Side-chain variation in a minibinder against peptidoglycan-associated lipoprotein

The target is peptidoglycan-associated lipoprotein from Gemmatimonadota: MRRRPGLVPLALIALSALGCGKKAEPVVDVPTSNPPAPAPVPPPPAPATNPTDPNAEAARVTAAVRAELGNVIHFDYDQDAIKPEDRPILDRKAAILQANASLRIRISGHADDRGSDEYNLVLGNKRALAAKRYLESKGIAASRIDVASFGEERPADPGQNETSWAMNRRDEFEIIAGGERLVQPR

The starting minibinder is: MSEADKKLLASLKNEKDREMFLELLATKSSGEIIKVMRKIYSSEDKSDELVEVVHQYLKRKHEEEKAQ

This is the structural model for those sequences.
Amino acid sequence: MRRRPGLVPLALIALSALGCGKKAEPVVDVPTSNPPAPAPVPPPPAPATNPTDPNAEAARVTAAVRAELGNVIHFDYDQDAIKPEDRPILDRKAAILQANASLRIRISGHADDRGSDEYNLVLGNKRALAAKRYLESKGIAASRIDVASFGEERPADPGQNETSWAMNRRDEFEIIAGGERLVQPR
Amino acid sequence: MSEADKKLLASLKNEKDREMFLELLATKSSGEIIKVMRKIYSSEDKSDELVEVVHQYLKRKHEEEKAQ
Repeated sequence: MRRRPGLVPLALIALSALGCGKKAEPVVDVPTSNPPAPAPVPPPPAPATNPTDPNAEAARVTAAVRAELGNVIHFDYDQDAIKPEDRPILDRKAAILQANASLRIRISGHADDRGSDEYNLVLGNKRALAAKRYLESKGIAASRIDVASFGEERPADPGQNETSWAMNRRDEFEIIAGGERLVQPR
Repeated sequence: MSEADKKLLASLKNEKDREMFLELLATKSSGEIIKVMRKIYSSEDKSDELVEVVHQYLKRKHEEEKAQ
């Protein structure tokens, strides 16, 4: 288990960020005007870019990387082959894993509900294994990737049509360790 | 037990793996098969050989069901 030496700045920043309740609106001696009218003082415009607080930036980057790591891949009916259009998604996950050495993930395979429950559990496991093997081919250690299968038991969409079935034939990716602070590859 | 099943069982070198596959072979209902499969997949020390044997067995059963 690795330790990060960044705890002291984080704690100090959190403590110094306690400005709440400091907006006490005492009767001001010089003028008794209340500067506190929070309602008449509109909040600052919600900017597209916030001030560059290092902790806020790190949290924003971590959330973005987690979202990319969680991008789902899909499969054709009764197939466990990685589709060519999904390879860039997996390449990005490999790059994220390379940039974040403590990161461990679980790949969960899923099937649509056509076929037996037993067969679909196998198919989900094969789909998850295919993605794991792809990531290993990019240099990711096998010990960083767990595999699971839900078969048909966890549909993304419960509909009984091709649109729903296509959404259900998928691998999902979740972080099981090392995801507290993530960096962008490069 | 079919000849294909006997070959799959014989390919498992680990006694624990053979016991798990035998447990799967003895189950009759879909619900019990699922429970055994979840046990196999969730095992911390499952071998790659057992998982592949389970896949081959259930793929063959699936193909037999389609031929009916």

None of these binders has been made or tested, and all structures and binding effects are predictions.

The first trial changes Met37 to Ile in helix 3 of the starting binder, which has no reliable placement on the target. In the model, this appears to boost binding greatly. Ile37 rests against target Glu118, Leu121 and Val122, where its compact, branched shape probably suits the nonpolar surface. The variant becomes the parent sequence.

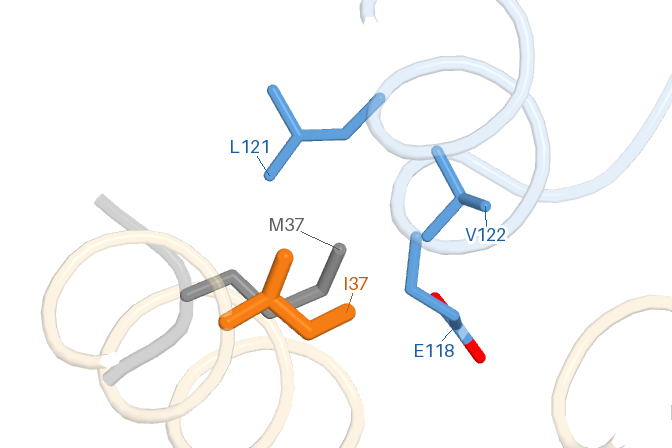
Met37 to Ile, with the old side chain gray, the new one orange, and target Glu118, Leu121 and Val122 blue. These views use one predicted model apiece and draw its polar contacts as dashes; the text counts only contacts that most of the models share.

In helix 4, Lys59 to Trp replaces a residue lying against target Tyr119. Our calculations indicate that this strongly disfavors complex formation. No dependable pose emerges, perhaps because the rigid indole cannot fit where flexible lysine does, and Lys59 stays.

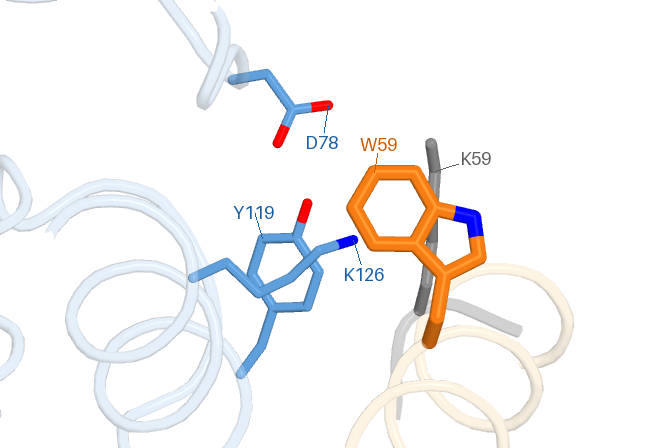
Lys59 to Trp, with target Asp78, Tyr119 and Lys126.

The next trial examines Val51 to Thr, where valine grazes target Asn125 and Leu129. The predicted result is essentially unchanged binding. Thr51 meets target Leu129, and binder Asp48 gains a salt bridge to target Arg133. Threonine's similar shape may explain the tolerance, and the parent sequence keeps valine.

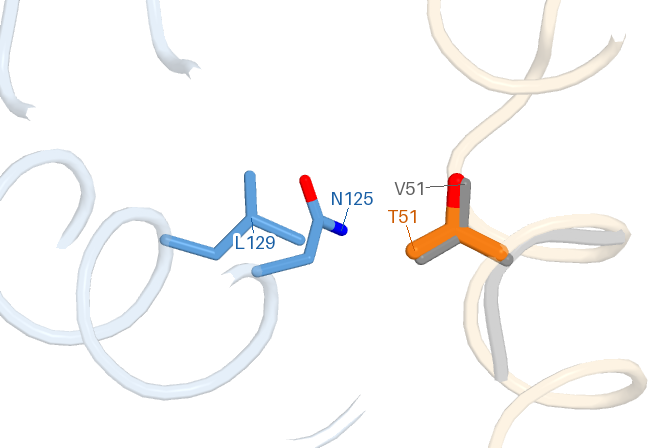
Val51 to Thr, with target Asn125 and Leu129.

Tyr41 to Lys, in helix 3, exchanges a ring that contacts target Val122 and Asn125. As modelled, the mutation appears to compromise binding severely and is set aside. The binder cannot be placed with confidence, suggesting that a charged chain substitutes poorly for the ring's broad face.

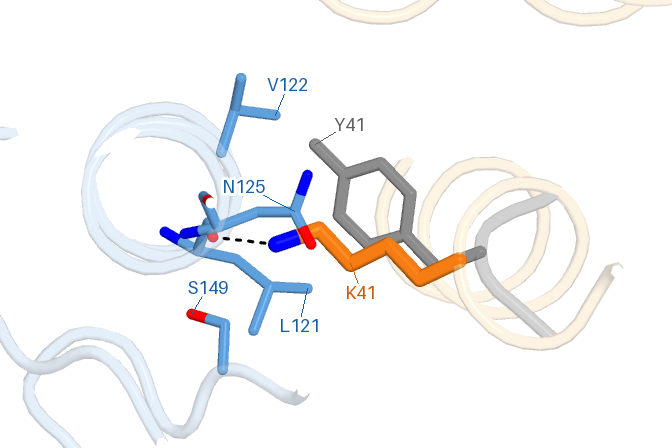
Tyr41 to Lys, with target Leu121, Val122, Asn125 and Ser149.

Val51 to Lys revisits the light contact with target Asn125 and Leu129. The calculations show complex formation to be much less favorable, so valine remains. Lys51 finds no consistent partner on the target, and may be too long or too charged for this position.

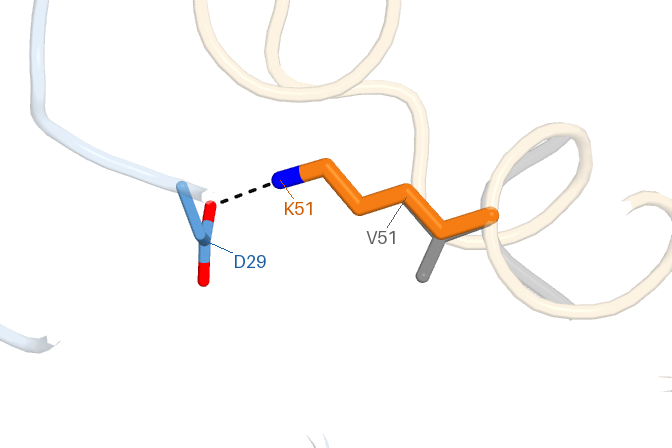
Val51 to Lys, with the old binder laid onto the new pose and target Asp29 drawn.

Leu58 to Pro alters a helix 4 residue nestled against target Glu118, Tyr119 and Val122. The prediction is sharply reduced binding, and the mutation is dropped. No reliable pose results, plausibly because proline, lacking a backbone amide hydrogen, disrupts the helix.

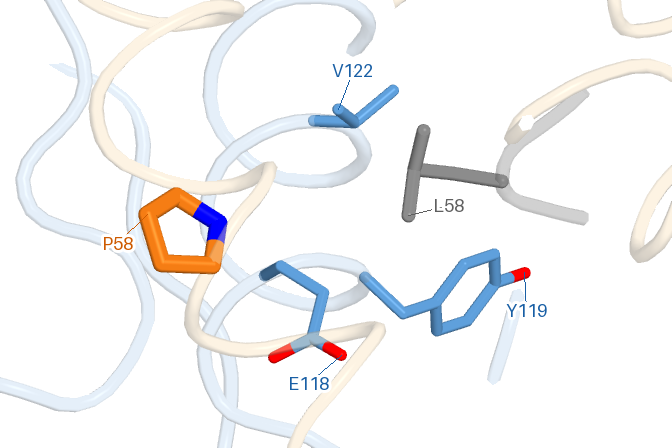
Leu58 to Pro, laid onto the earlier design's pose, with target Glu118, Tyr119 and Val122.

Leu58 to Met replaces the same leucine and concerns the same target neighbors. In the model, it appears to improve binding. Met58 retains those partners, while binder Asp48 gains a salt bridge to target Arg133 and binder Lys59 a hydrogen bond to target Tyr119. Although binder Ile37 loses contact with target Glu118, flexible methionine may let helix 4 settle more favorably. This becomes the parent sequence.

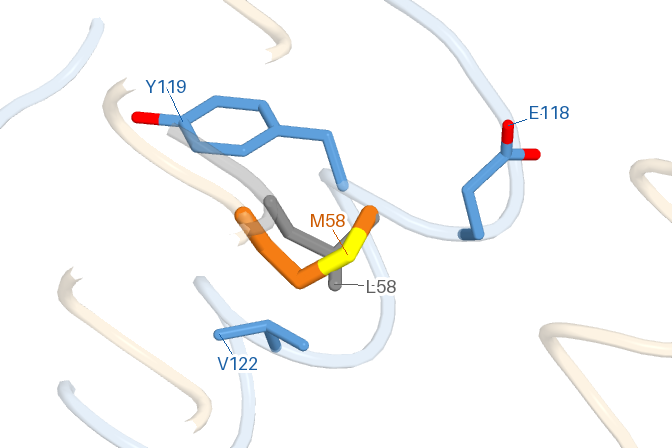
Leu58 to Met, with target Glu118, Tyr119 and Val122.

One helical turn away, His55 to Tyr changes a ring touching target Val122 and Lys126. Our calculations indicate that this favors complex formation. Tyr55 keeps both partners, and its larger ring may cover them better. Binder Lys59 loses its hydrogen bond to target Tyr119, but binder Glu63 no longer lies near target Asp78, possibly easing repulsion. The mutation joins the parent sequence.

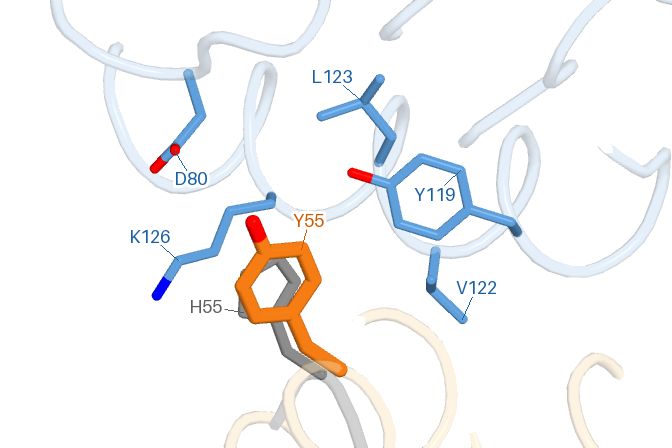
His55 to Tyr, with target Asp80, Tyr119, Val122, Leu123 and Lys126.

The following trial takes Met58 to Phe, at a position now touching target Glu118 and Val122. The predicted effect on binding is negligible, and methionine stays. Phe58 keeps both partners, suggesting room for a ring. Binder Ile34 and Ile37 gain contacts with target Leu121 and Glu118, respectively, and binder His62 hydrogen-bonds to target Asp78, yet these additions bring no evident advantage.

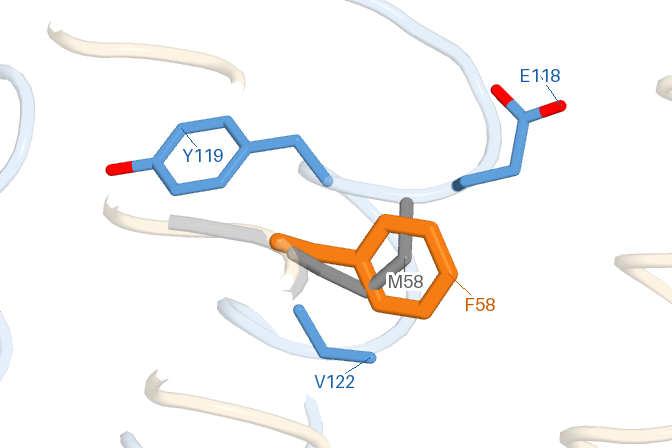
Met58 to Phe, with target Glu118, Tyr119 and Val122.

Tyr41 to Arg substitutes the ring beside target Val122 and Asn125. By prediction, it appears to weaken binding greatly and is not kept. Arg41 reaches target Asn125 but not Val122, while binder Ile37 regains target Glu118. Together with the lysine result, this suggests that covering the target's valine with an uncharged ring matters.

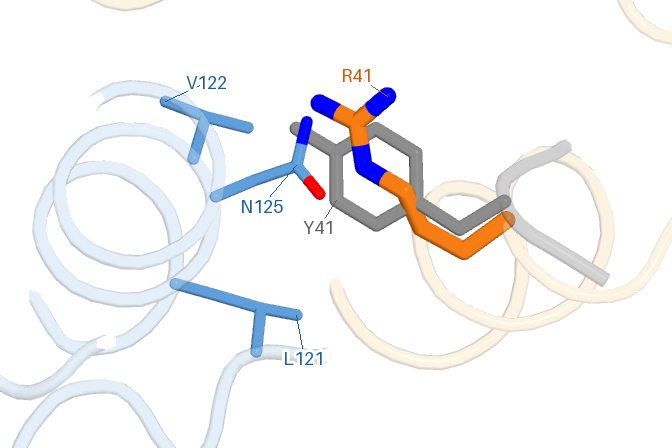
Tyr41 to Arg, with target Leu121, Val122 and Asn125.

Ile37 to Asn changes a residue seated on target Leu121 and Val122. The computed complex is far less favorable, so isoleucine stays. Asn37 retains only the valine contact, although binder Val51 now presses against target Leu129. A polar amide probably matches this hydrophobic patch poorly.

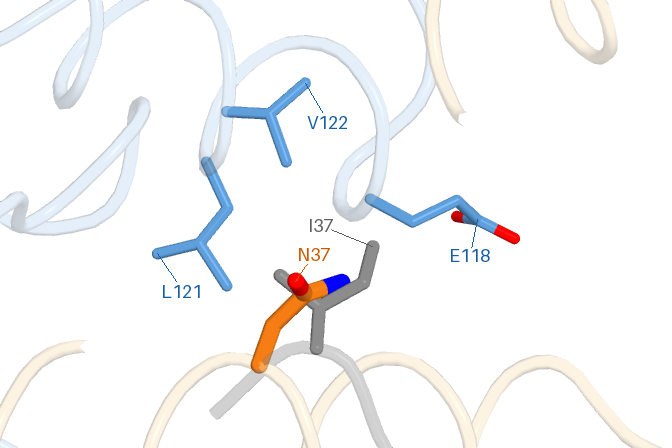
Ile37 to Asn, with target Glu118, Leu121 and Val122.

Another trial examines Ile37 to Arg, again opposite target Leu121 and Val122. The prediction is a large loss of binding, leaving the parent sequence unchanged. The binder has no convincing placement, likely because a long, charged side chain is costly to bury here.

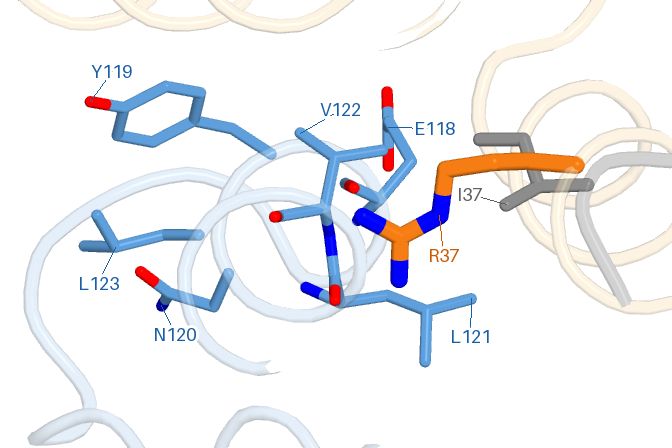
Ile37 to Arg, laid onto the earlier design's pose, with target residues Glu118 through Leu123.

Tyr55 to Ile replaces the ring lying across target Val122 and Lys126. In the model, it appears to impair binding severely and is discarded. The pose becomes uncertain, suggesting that hydrophobicity alone is insufficient at this position.

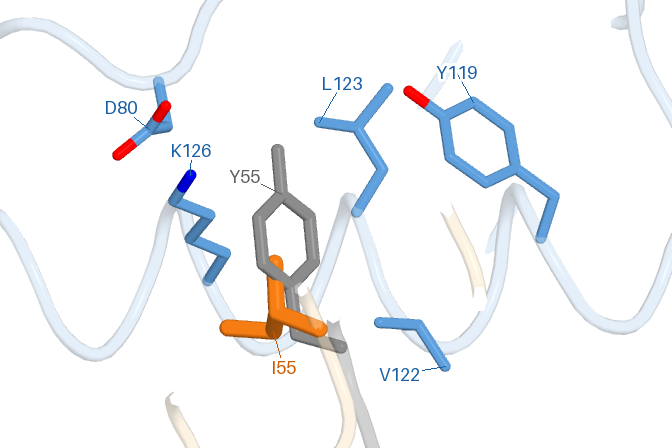
Tyr55 to Ile, with target Asp80, Tyr119, Val122, Leu123 and Lys126.

Tyr55 to Val alters the same contact with target Val122 and Lys126. Our calculations indicate that it strongly disfavors association, and tyrosine is retained. Val55 still touches both, but binder Glu52 loses its salt bridge to target Lys126. Like isoleucine, valine probably lacks the reach and flat face of histidine or tyrosine.

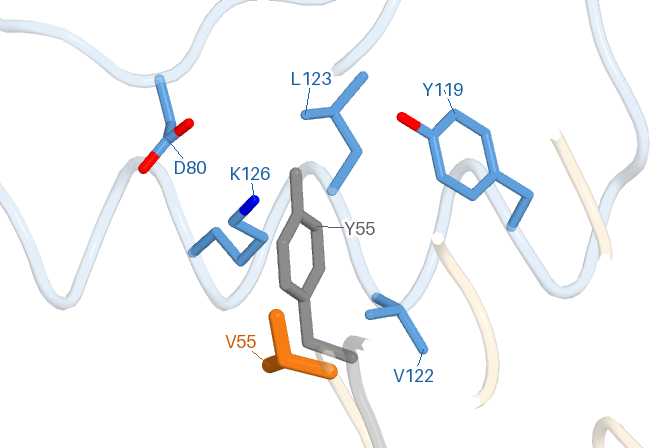
Tyr55 to Val, with target Asp80, Tyr119, Val122, Leu123 and Lys126.

Ile37 to Met puts the starting residue back at a position touching target Leu121 and Val122. The predicted result is much weaker binding, so isoleucine remains. Met37 contacts both and target Glu118, while binder Ile34 and Tyr41 also reach target Leu121. These contacts do not explain the loss, which may reflect a preference for isoleucine's more rigid shape.

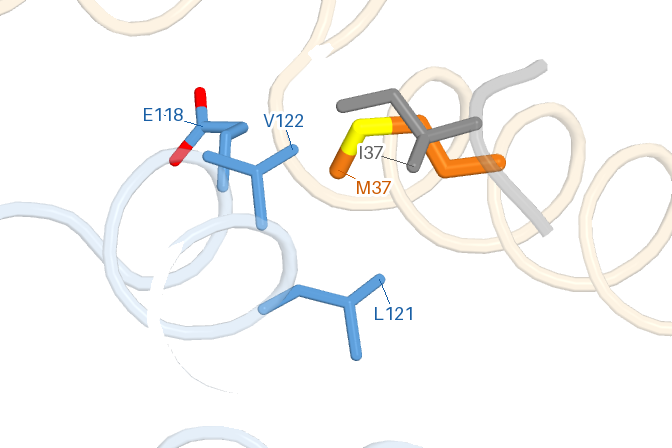
Ile37 to Met, with target Glu118, Leu121 and Val122.

The best design, predicted to bind far better than the start, carries Met37 to Ile, Leu58 to Met and His55 to Tyr: MSEADKKLLASLKNEKDREMFLELLATKSSGEIIKVIRKIYSSEDKSDELVEVVYQYMKRKHEEEKAQ

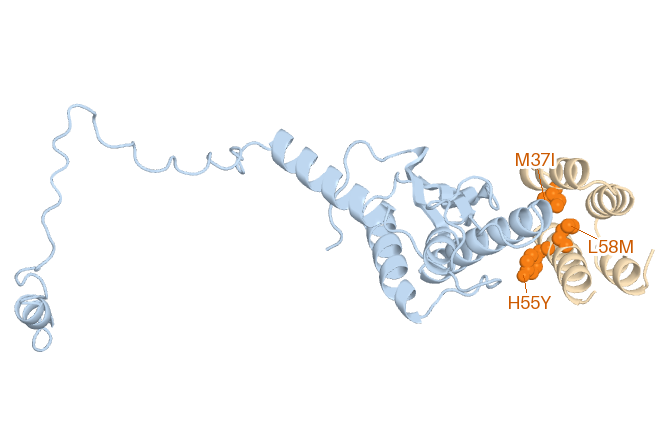
The final complex, with the target pale blue, the binder pale orange and side chains differing from the start as orange spheres.

The predictions favor a binder whose helices 3 and 4 cover the target helix around Val122. On the binder, this means branched, nonpolar isoleucine at 37, tyrosines at 41 and 55, and methionine or phenylalanine at 58. Around this core, binder Arg38, Asp48, Glu52 and Lys59 form modelled salt bridges with target Glu153, Arg133, Lys126 and Asp78, respectively, although no trial isolates their value. Binder position 51 accepts a small valine or threonine. The predictions argue against methionine, asparagine or arginine at 37, positive charge at 41 or 51, branched aliphatic residues at 55, proline at 58 and tryptophan at 59.